Fitting a minibinder to a strand edge on a DNA ADP-ribosyl transferase

An exposed beta strand offers a binder backbone hydrogen bonds, but water can make those too. To displace it, a binder has to line up with the strand, cover the greasy side chains nearby and accommodate the charges around them. That was the problem at this site on the DNA ADP-ribosyl transferase from Thermus sp., where a short strand lay beside a helix bearing both hydrophobic and charged residues. All structures and shifts in binding described here came from prediction, not experiment.

The target sequence: MKRTYPEPTPIYHITHIDNLKGILRMGKLLAHNQSPPKQRSIAYAHIQERRNRAKVPQPPGGVLHDYVPFYFCPRSPMLYAIYSGATEYQGGQEPILHLVSSAQAVHKAGLPFVFTDRHGVLSHARFFRQLEELAQLDWEAIQASYWADPPELREKKQAEFLVYKAFPWALIEEIAVYSQRVGEEVLKILKQFPEARRPRVCIRKDWYY

The starting minibinder, 76 residues long: MKVFVEENKQGTEFTIIVEKDGKQVGRSEAHGPEEAIMILAMLDPEDVVFNHVEGEKSVAVMTVKEFIEELERRLQ

Predicted structure:
């Protein structure tokens, strides 16, 4: 009853396929403040400014832009904003990848992390650092198909798992894609990096709008 | 060429469809991973496989070579 969250707990990072080569070249995802190579942005500009100022009140501290962010669900509100054309990026959802890992893999690797009970930019977001505290997240909200209302449900669906500075490529277990075309392109990119760990590649249309 | 593999839940029956430029150019049935490997070994190892298992929402994406390796692991 108290343990209503998945174990292992999947975590999801979305990014544009144009960013994949850079990630593979570096062997890691980099936090915004780690000056990653040129990337195609899919984010809201005003949210990025807030993340650059929002302090993390748990060790290792810093600001949200010091962390590589993950959601606890696919088909996120951010992906909806992309799909609907609400951001400066107008390329739609098809080239957007879901990079999948787990909270337990991060913990086992000894990487510094925190996670939140709702969107981390919110002043009332609570920050946690012990995996047992995953039980404090609203997993009904995280897993809900309809999330636009009420506002509290929408906030909680945007709970974040945050990994300090860098996330090793080796911990990515799957690349989920929208279509056959994107799947083929992902394989072509992965072929250029034979030394990198090869995650499974899956078409998961139900993870998209 | 693109290769579509439909697999039953038990991994014992395979339908293998080969497409070129969106048109089906081949169709084979295999009874078990060994027969599937024999059919797939005749294809270009770098062609893309889309593998769907009955009842699953996802479709796996890999090369013919990788899928043969996967089937070989199942036989171990």
């Amino acid at each position: 009853m108290k343990r209503t969250y998945p174990e292992p707990t999947p975590i999801y990072h979305i990014t544009h396929i144009d960013n994949l080569k850079g990630i593979l070249r570096m062997g890691k995802l980099l936090a915004h403040n780690q000056s990653p190579p040129k990337q195609r942005s899919i984010a809201y500009a005003h949210i990025q400014e807030r993340r650059n100022r929002a302090k993390v009140p748990q060790p290792p501290g810093g600001v949200l832009h010091d962390y590589v962010p993950f959601y606890f669900c696919p088909r996120s509100p951010m992906l909806y904003a992309i799909y609907s054309g609400a951001t400066e990026y107008q390329g739609g959802q098809e080239p957007i990848l879901h990079l999948v890992s787990s909270a337990q893999a991060v913990h086992k690797a000894g990487l510094p992390f925190v996670f939140t009970d709702r969107h981390g930019v919110l002043s009332h977001a609570r920050f946690f650092r012990q995996l047992e505290e995953l039980a404090q997240l609203d997993w009904e909200a995280i897993q809900a198909s309809y999330w636009a209302d009420p506002p509290e449900l929408r906030e909680k669906k945007q709970a974040e798992f945050l990994v300090y500075k860098a996330f090793p490529w080796a911990l990515i277990e799957e690349i989920a894609v929208y279509s056959q075309r994107v799947g083929e392109e992902v394989l072509k990119i992965l072929k250029q990096f034979p030394e990198a760990r090869r995650p499974r590649v899956c078409i998961r249309k139900d993870w998209y709008y | 060429m693109k290769v579509f593999v439909e697999e039953n839940k038990q991994g014992t029956e395979f339908t293998i469809i080969v497409e070129k430029d969106g048109k089906q150019v081949g169709r084979s049935e295999a009874h078990g991973p060994e027969e599937a490997i024999m059919i797939l070994a005749m294809l270009d190892p770098e062609d893309v496989v889309f593998n769907h298992v009955e009842g699953e929402k996802s479709v796996a994406v890999m090369t013919v070579k990788e899928f043969i390796e996967e089937l070989e692991r199942r036989l171990q």

In the starting model, the binder's fifth strand paired with the target's strand, V59 and V61 making backbone hydrogen bonds to target I203 and V201. The binder's first and fourth strands lay against the helix carrying target Q180, E184 and L187. Throughout, residues numbered 180 and above belong to the target, and all mutations are in the binder. Each trial was made from, and compared with, the parent sequence, meaning the best design up to that point.

Trial 1 was K2Y+M62I. K2, on the first strand, lay against target E184 and formed a salt bridge with it, while M62, on the fifth, only grazed L187. The pair came out about level in the prediction, and the parent sequence stayed. Y2 rested on E184 and hydrogen bonded to it, I62 still only grazed L187, and V48 and F50 lost contact with E184. One polar interaction seems to have roughly replaced another.

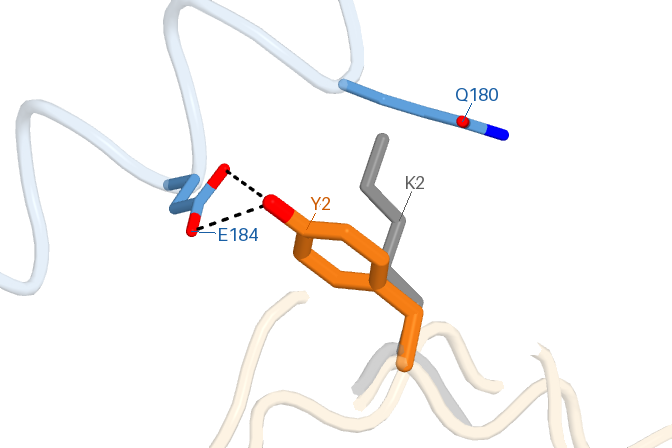
K2Y beside target Q180 and E184, with the old side chain in gray, the new one in orange and target residues in blue. Only one of the repeated predictions is pictured each time, with dashes for its possible hydrogen bonds; only those that persist from model to model count as bonds in the text.

Trial 2 made F50N+V61W. F50, on the fourth strand, sat against target Q180, E184 and I203, and V61 nestled among G183, L187, V201 and I203. This design came out far behind in the prediction and was dropped. It could not be placed on the target with confidence. Asparagine probably gave up needed hydrophobic surface, and tryptophan may have been too bulky for the valine's space, but their effects could not be separated.

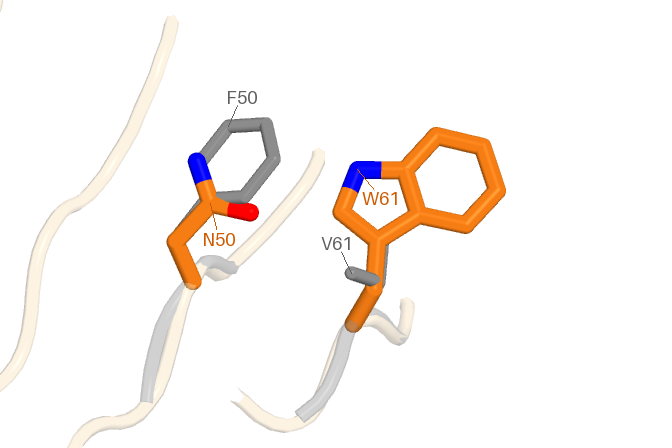
F50N+V61W, with the old binder laid onto the new pose and no target residue near enough to draw.

Trial 3 combined K57P+A60S. K57, in the loop before the fifth strand, leaned on target D206, and A60, within that strand, lightly brushed V201 and C202. The prediction put the pair ahead, and it became the parent sequence. P57 made only faint contact with I203 and D206, and S60 touched the target as lightly as alanine had. The contacts did not explain the gain, and this trial alone could credit neither mutation.

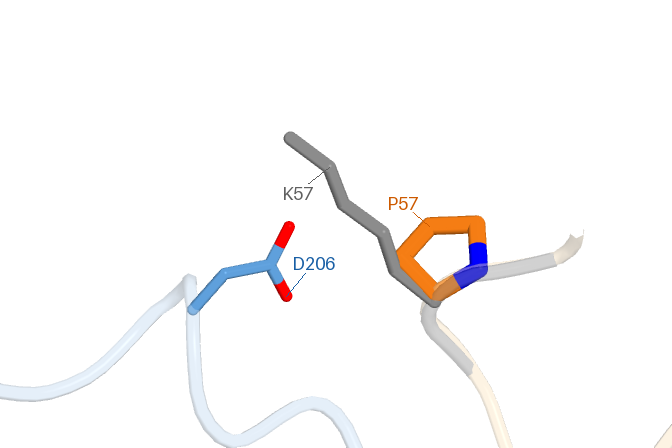
K57P beside target D206.

In trial 4, S58Q+T63W changed a loop serine that rested on target R204 and a fifth-strand threonine that hardly reached L187. The result fell far behind the parent sequence in the prediction and was discarded. Yet Q58 still met R204, and W63 now lay against L187 and K191. More contact was no guarantee of better predicted binding. Either larger side chain may have strained the strand pairing, though the contacts showed no cause.

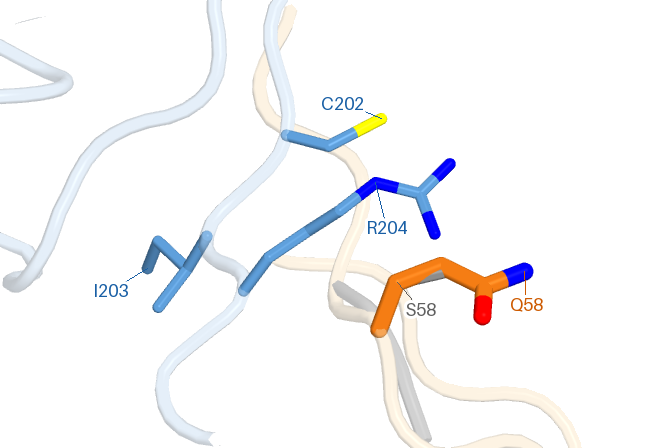
S58Q with target C202, I203 and R204.

Trial 5, F50S+S58D, replaced the ring that covered target Q180, E184 and I203, along with the serine next to R204. It came out far behind in the prediction and was not kept. No reliable bound arrangement emerged. An aspartate near an arginine might look attractive, but any benefit was plausibly outweighed by losing the phenylalanine's broad surface. D58 could also have done harm itself.

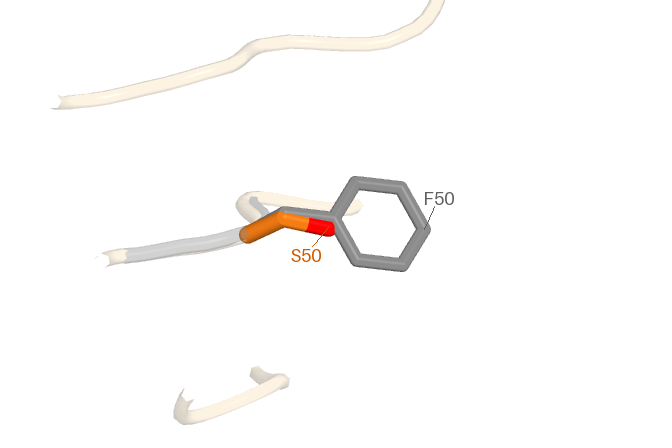
F50S, with the old binder overlaid on the new pose and no target residue within drawing range.

Trial 6 tested K2Y alone, replacing the lysine that formed a salt bridge with target E184. Predicted binding was essentially unchanged, so lysine stayed. Tyrosine again lay against E184 and hydrogen bonded to it, while F50 lost its contact with that glutamate. A positive charge at position 2 therefore seemed dispensable when another partner for E184 took its place.

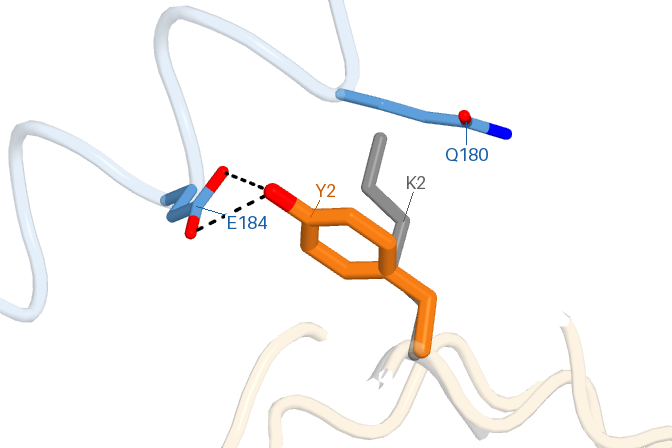
K2Y with target Q180 and E184.

Trial 7 introduced P57H+V59I. P57 skimmed target I203 and D206, while V59 met I203 through both packing and a backbone hydrogen bond. The design drew about even in the prediction, leaving the parent sequence in place. H57 settled against D206, and I59 kept both of the valine's interactions. Valine and isoleucine are beta-branched residues well suited to strands, which probably preserved the pairing. The fuller contact with D206 brought no evident gain in this combination.

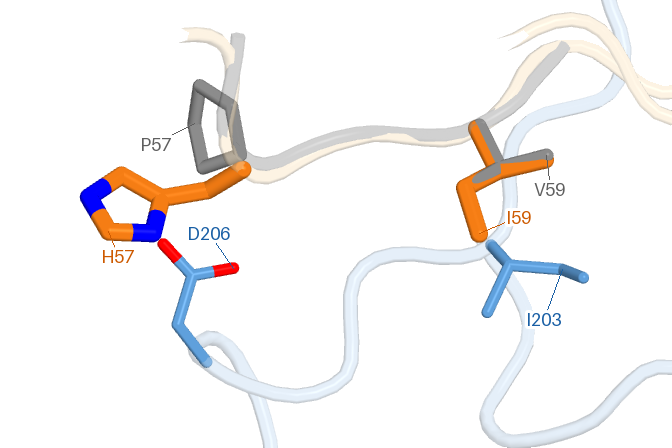
P57H+V59I with target I203 and D206.

Trial 8, F4Y, added a hydroxyl to the first-strand ring lying on target Q180. It came out neither ahead nor behind in the prediction and was not carried forward. Y4 stayed on Q180 and gained a hydrogen bond to it, but V48 lost contact with E184. These changes may have cancelled, or the new bond may have been worth little more than the bonds to water it replaced.

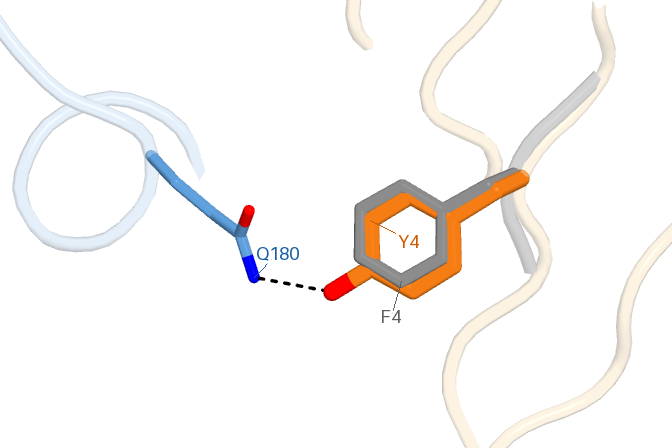
F4Y beside target Q180.

Trial 9 made E66Q in the binder's second helix, where the glutamate formed a salt bridge with target R198. The prediction placed it far behind, and E66 was retained. The mutant had no dependable position on the target. Glutamine is nearly the same size as glutamate but neutral, so the likeliest explanation was the loss of the negative charge facing the arginine.

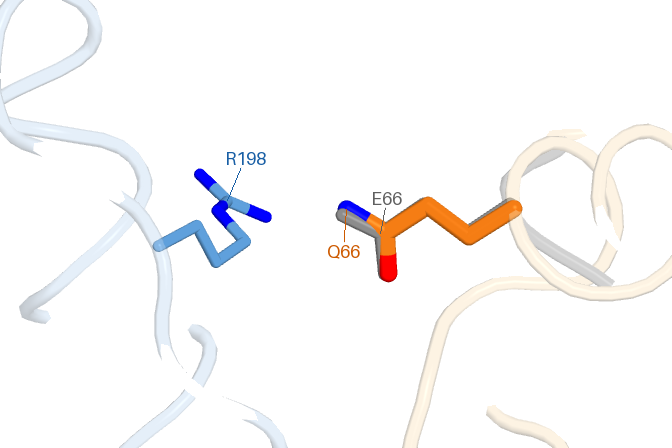
E66Q with target R198.

Trial 10 was F50Y+M62Y, altering the phenylalanine against target Q180, E184 and I203 and the methionine at the fringe of L187. The double mutant finished far behind in the prediction and was set aside. Its docking was too uncertain to read contacts from. A hydroxyl at position 50 could have been costly to bury, or a rigid ring could have fitted poorly at 62, and the trial did not distinguish the two.

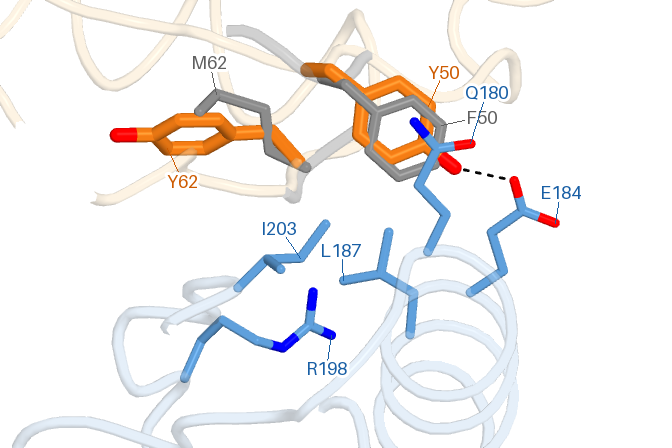
F50Y+M62Y with target Q180, E184, L187, R198 and I203.

In trial 11, E46D shortened a loop residue that made a salt bridge with target K191. The prediction was close to a tie, and the parent sequence kept its glutamate. D46 formed the same salt bridge. The charge was preserved, and a loop facing a long, flexible lysine could presumably absorb the difference in reach.

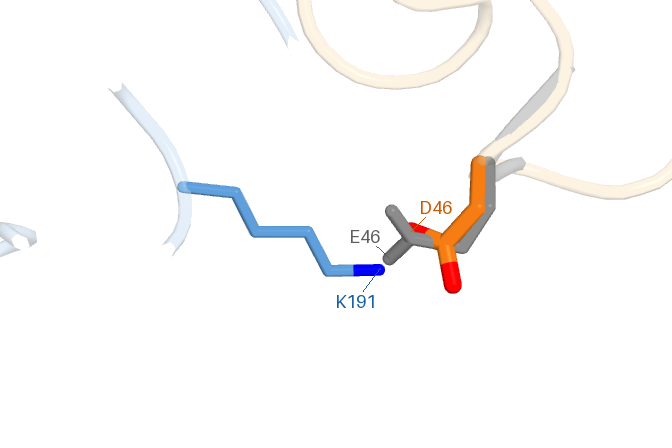
E46D beside target K191.

Trial 12 made E29M on the binder's third strand, where the glutamate had no steady contact with the target. This mutation came out far ahead in the prediction and joined the parent sequence. M29 had no steady target contact either, so the interface did not explain the gain. Methionine may have suited the binder's own sheet better, or removing a negative charge may have helped at a distance, but both ideas were conjecture.

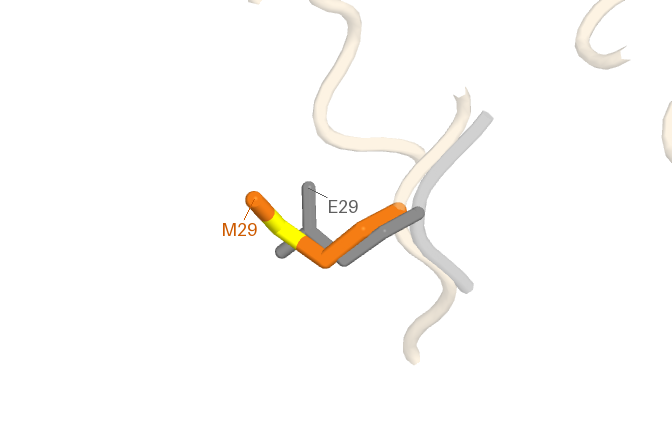
E29M, with no target residue close enough to be drawn.

Trial 13, P57N, replaced the loop proline that only just reached target I203 and D206. It came out ahead in the prediction and was carried forward alongside M29 and S60. N57 made a hydrogen bond to D206. Its short amide probably placed a donor where the carboxylate could use it, whereas lysine and histidine had simply rested against that residue and proline had no donor to offer.

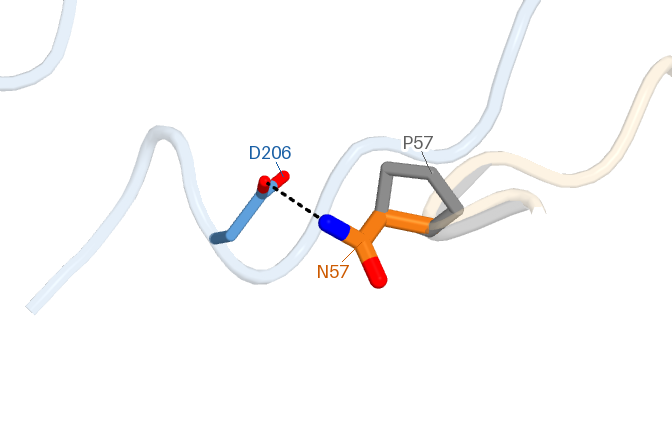
P57N beside target D206.

Trial 14 tested M62K on the fifth strand, where the methionine now made glancing contact with target L187 and R198. In the prediction it landed far behind, so M62 stayed. The binder could no longer be positioned with confidence. Lysine may have been repelled by R198, or may have disrupted hydrophobic packing within the binder. Either would fit the earlier tolerance of uncharged, aliphatic isoleucine.

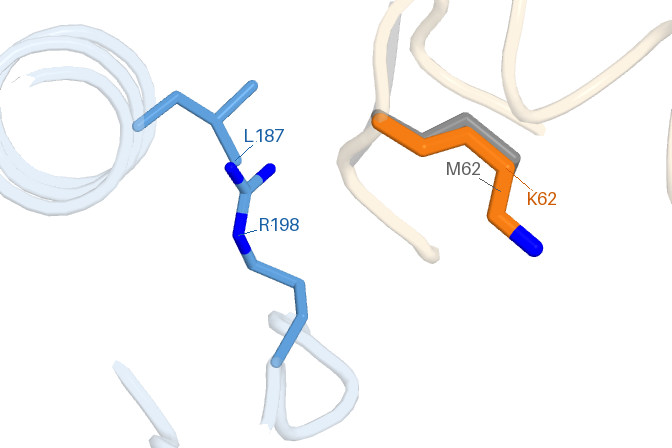
M62K with target L187 and R198.

Trial 15, S60A, restored the starting alanine where serine lightly touched target V201 and C202. The reversal came out far behind in the prediction, and serine was kept. A60 made the same faint contacts, and K2 even gained packing against E184, so the contacts gave no reason for the loss. The hydroxyl may have helped set the local shape of the strand. Because this trial isolated position 60, it also suggested that A60S had contributed in trial 3, although the surrounding sequence had since changed.

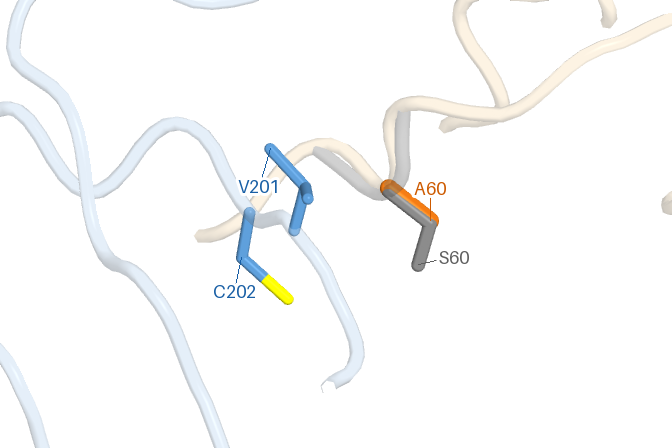
S60A with target V201 and C202.

Trial 16 combined V61Q+M62A. V61 was tucked among target G183, L187, V201 and I203, its backbone bonded to V201, while M62 skirted L187 and R198. The prediction left this pair far behind, and it was rejected. No trustworthy complex was found. A polar amide probably suited the valine's hydrophobic niche poorly, though trimming the methionine could have contributed as well.

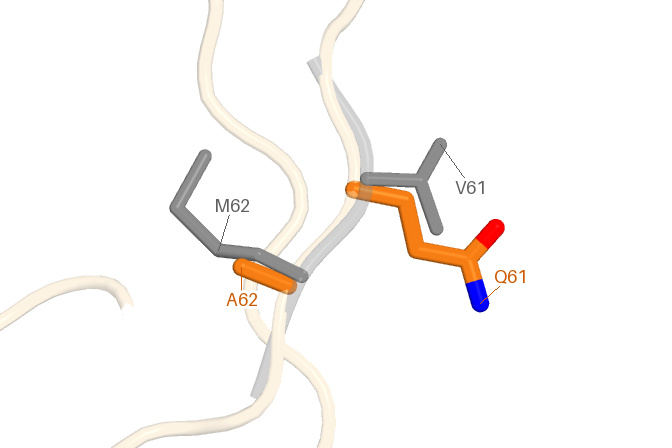
V61Q+M62A, with the old binder laid onto the new pose and no target residue close enough to show.

The best design overall carried E29M+K57N+A60S and came out far ahead of the starting design in the prediction, with a confidently modelled interface.

Its sequence: MKVFVEENKQGTEFTIIVEKDGKQVGRSMAHGPEEAIMILAMLDPEDVVFNHVEGENSVSVMTVKEFIEELERRLQ

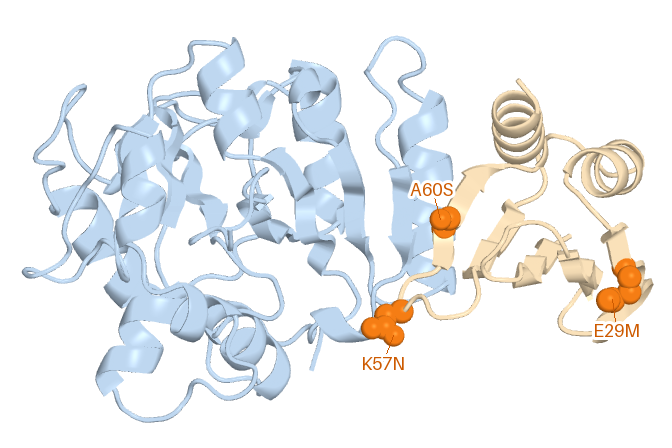
The whole final complex, with the target in pale blue, the binder in pale orange and the side chains that differ from the start as orange spheres.

Against this target, the predictions favored a binder strand paired with target V201 and I203, with valine or isoleucine at binder position 59 and a compact valine at 61. Beside it they favored hydrophobic cover, with V48 on target E184 and L187 and F50 spanning Q180, E184 and I203. Every design that replaced F50 or V61 fell far behind, although each also carried another mutation. Around this core, they favored a negative charge at 66 for target R198 and an asparagine at 57 to hydrogen bond with D206. There was more freedom elsewhere: either acid at 46 for K191, lysine or tyrosine at 2 for E184, and phenylalanine or tyrosine at 4 for Q180.

The predictions also favored serine at 60, methionine at 29 and an uncharged, aliphatic residue such as methionine at 62, even though these touched the target little or not at all. The clearest things to avoid were neutralizing E66, putting lysine at 62 and removing the hydroxyl at 60. On the weaker evidence of paired mutations, the predictions also argued against adding polarity at 50, placing a bulky or polar residue at 61, and enlarging 58 and 63 together.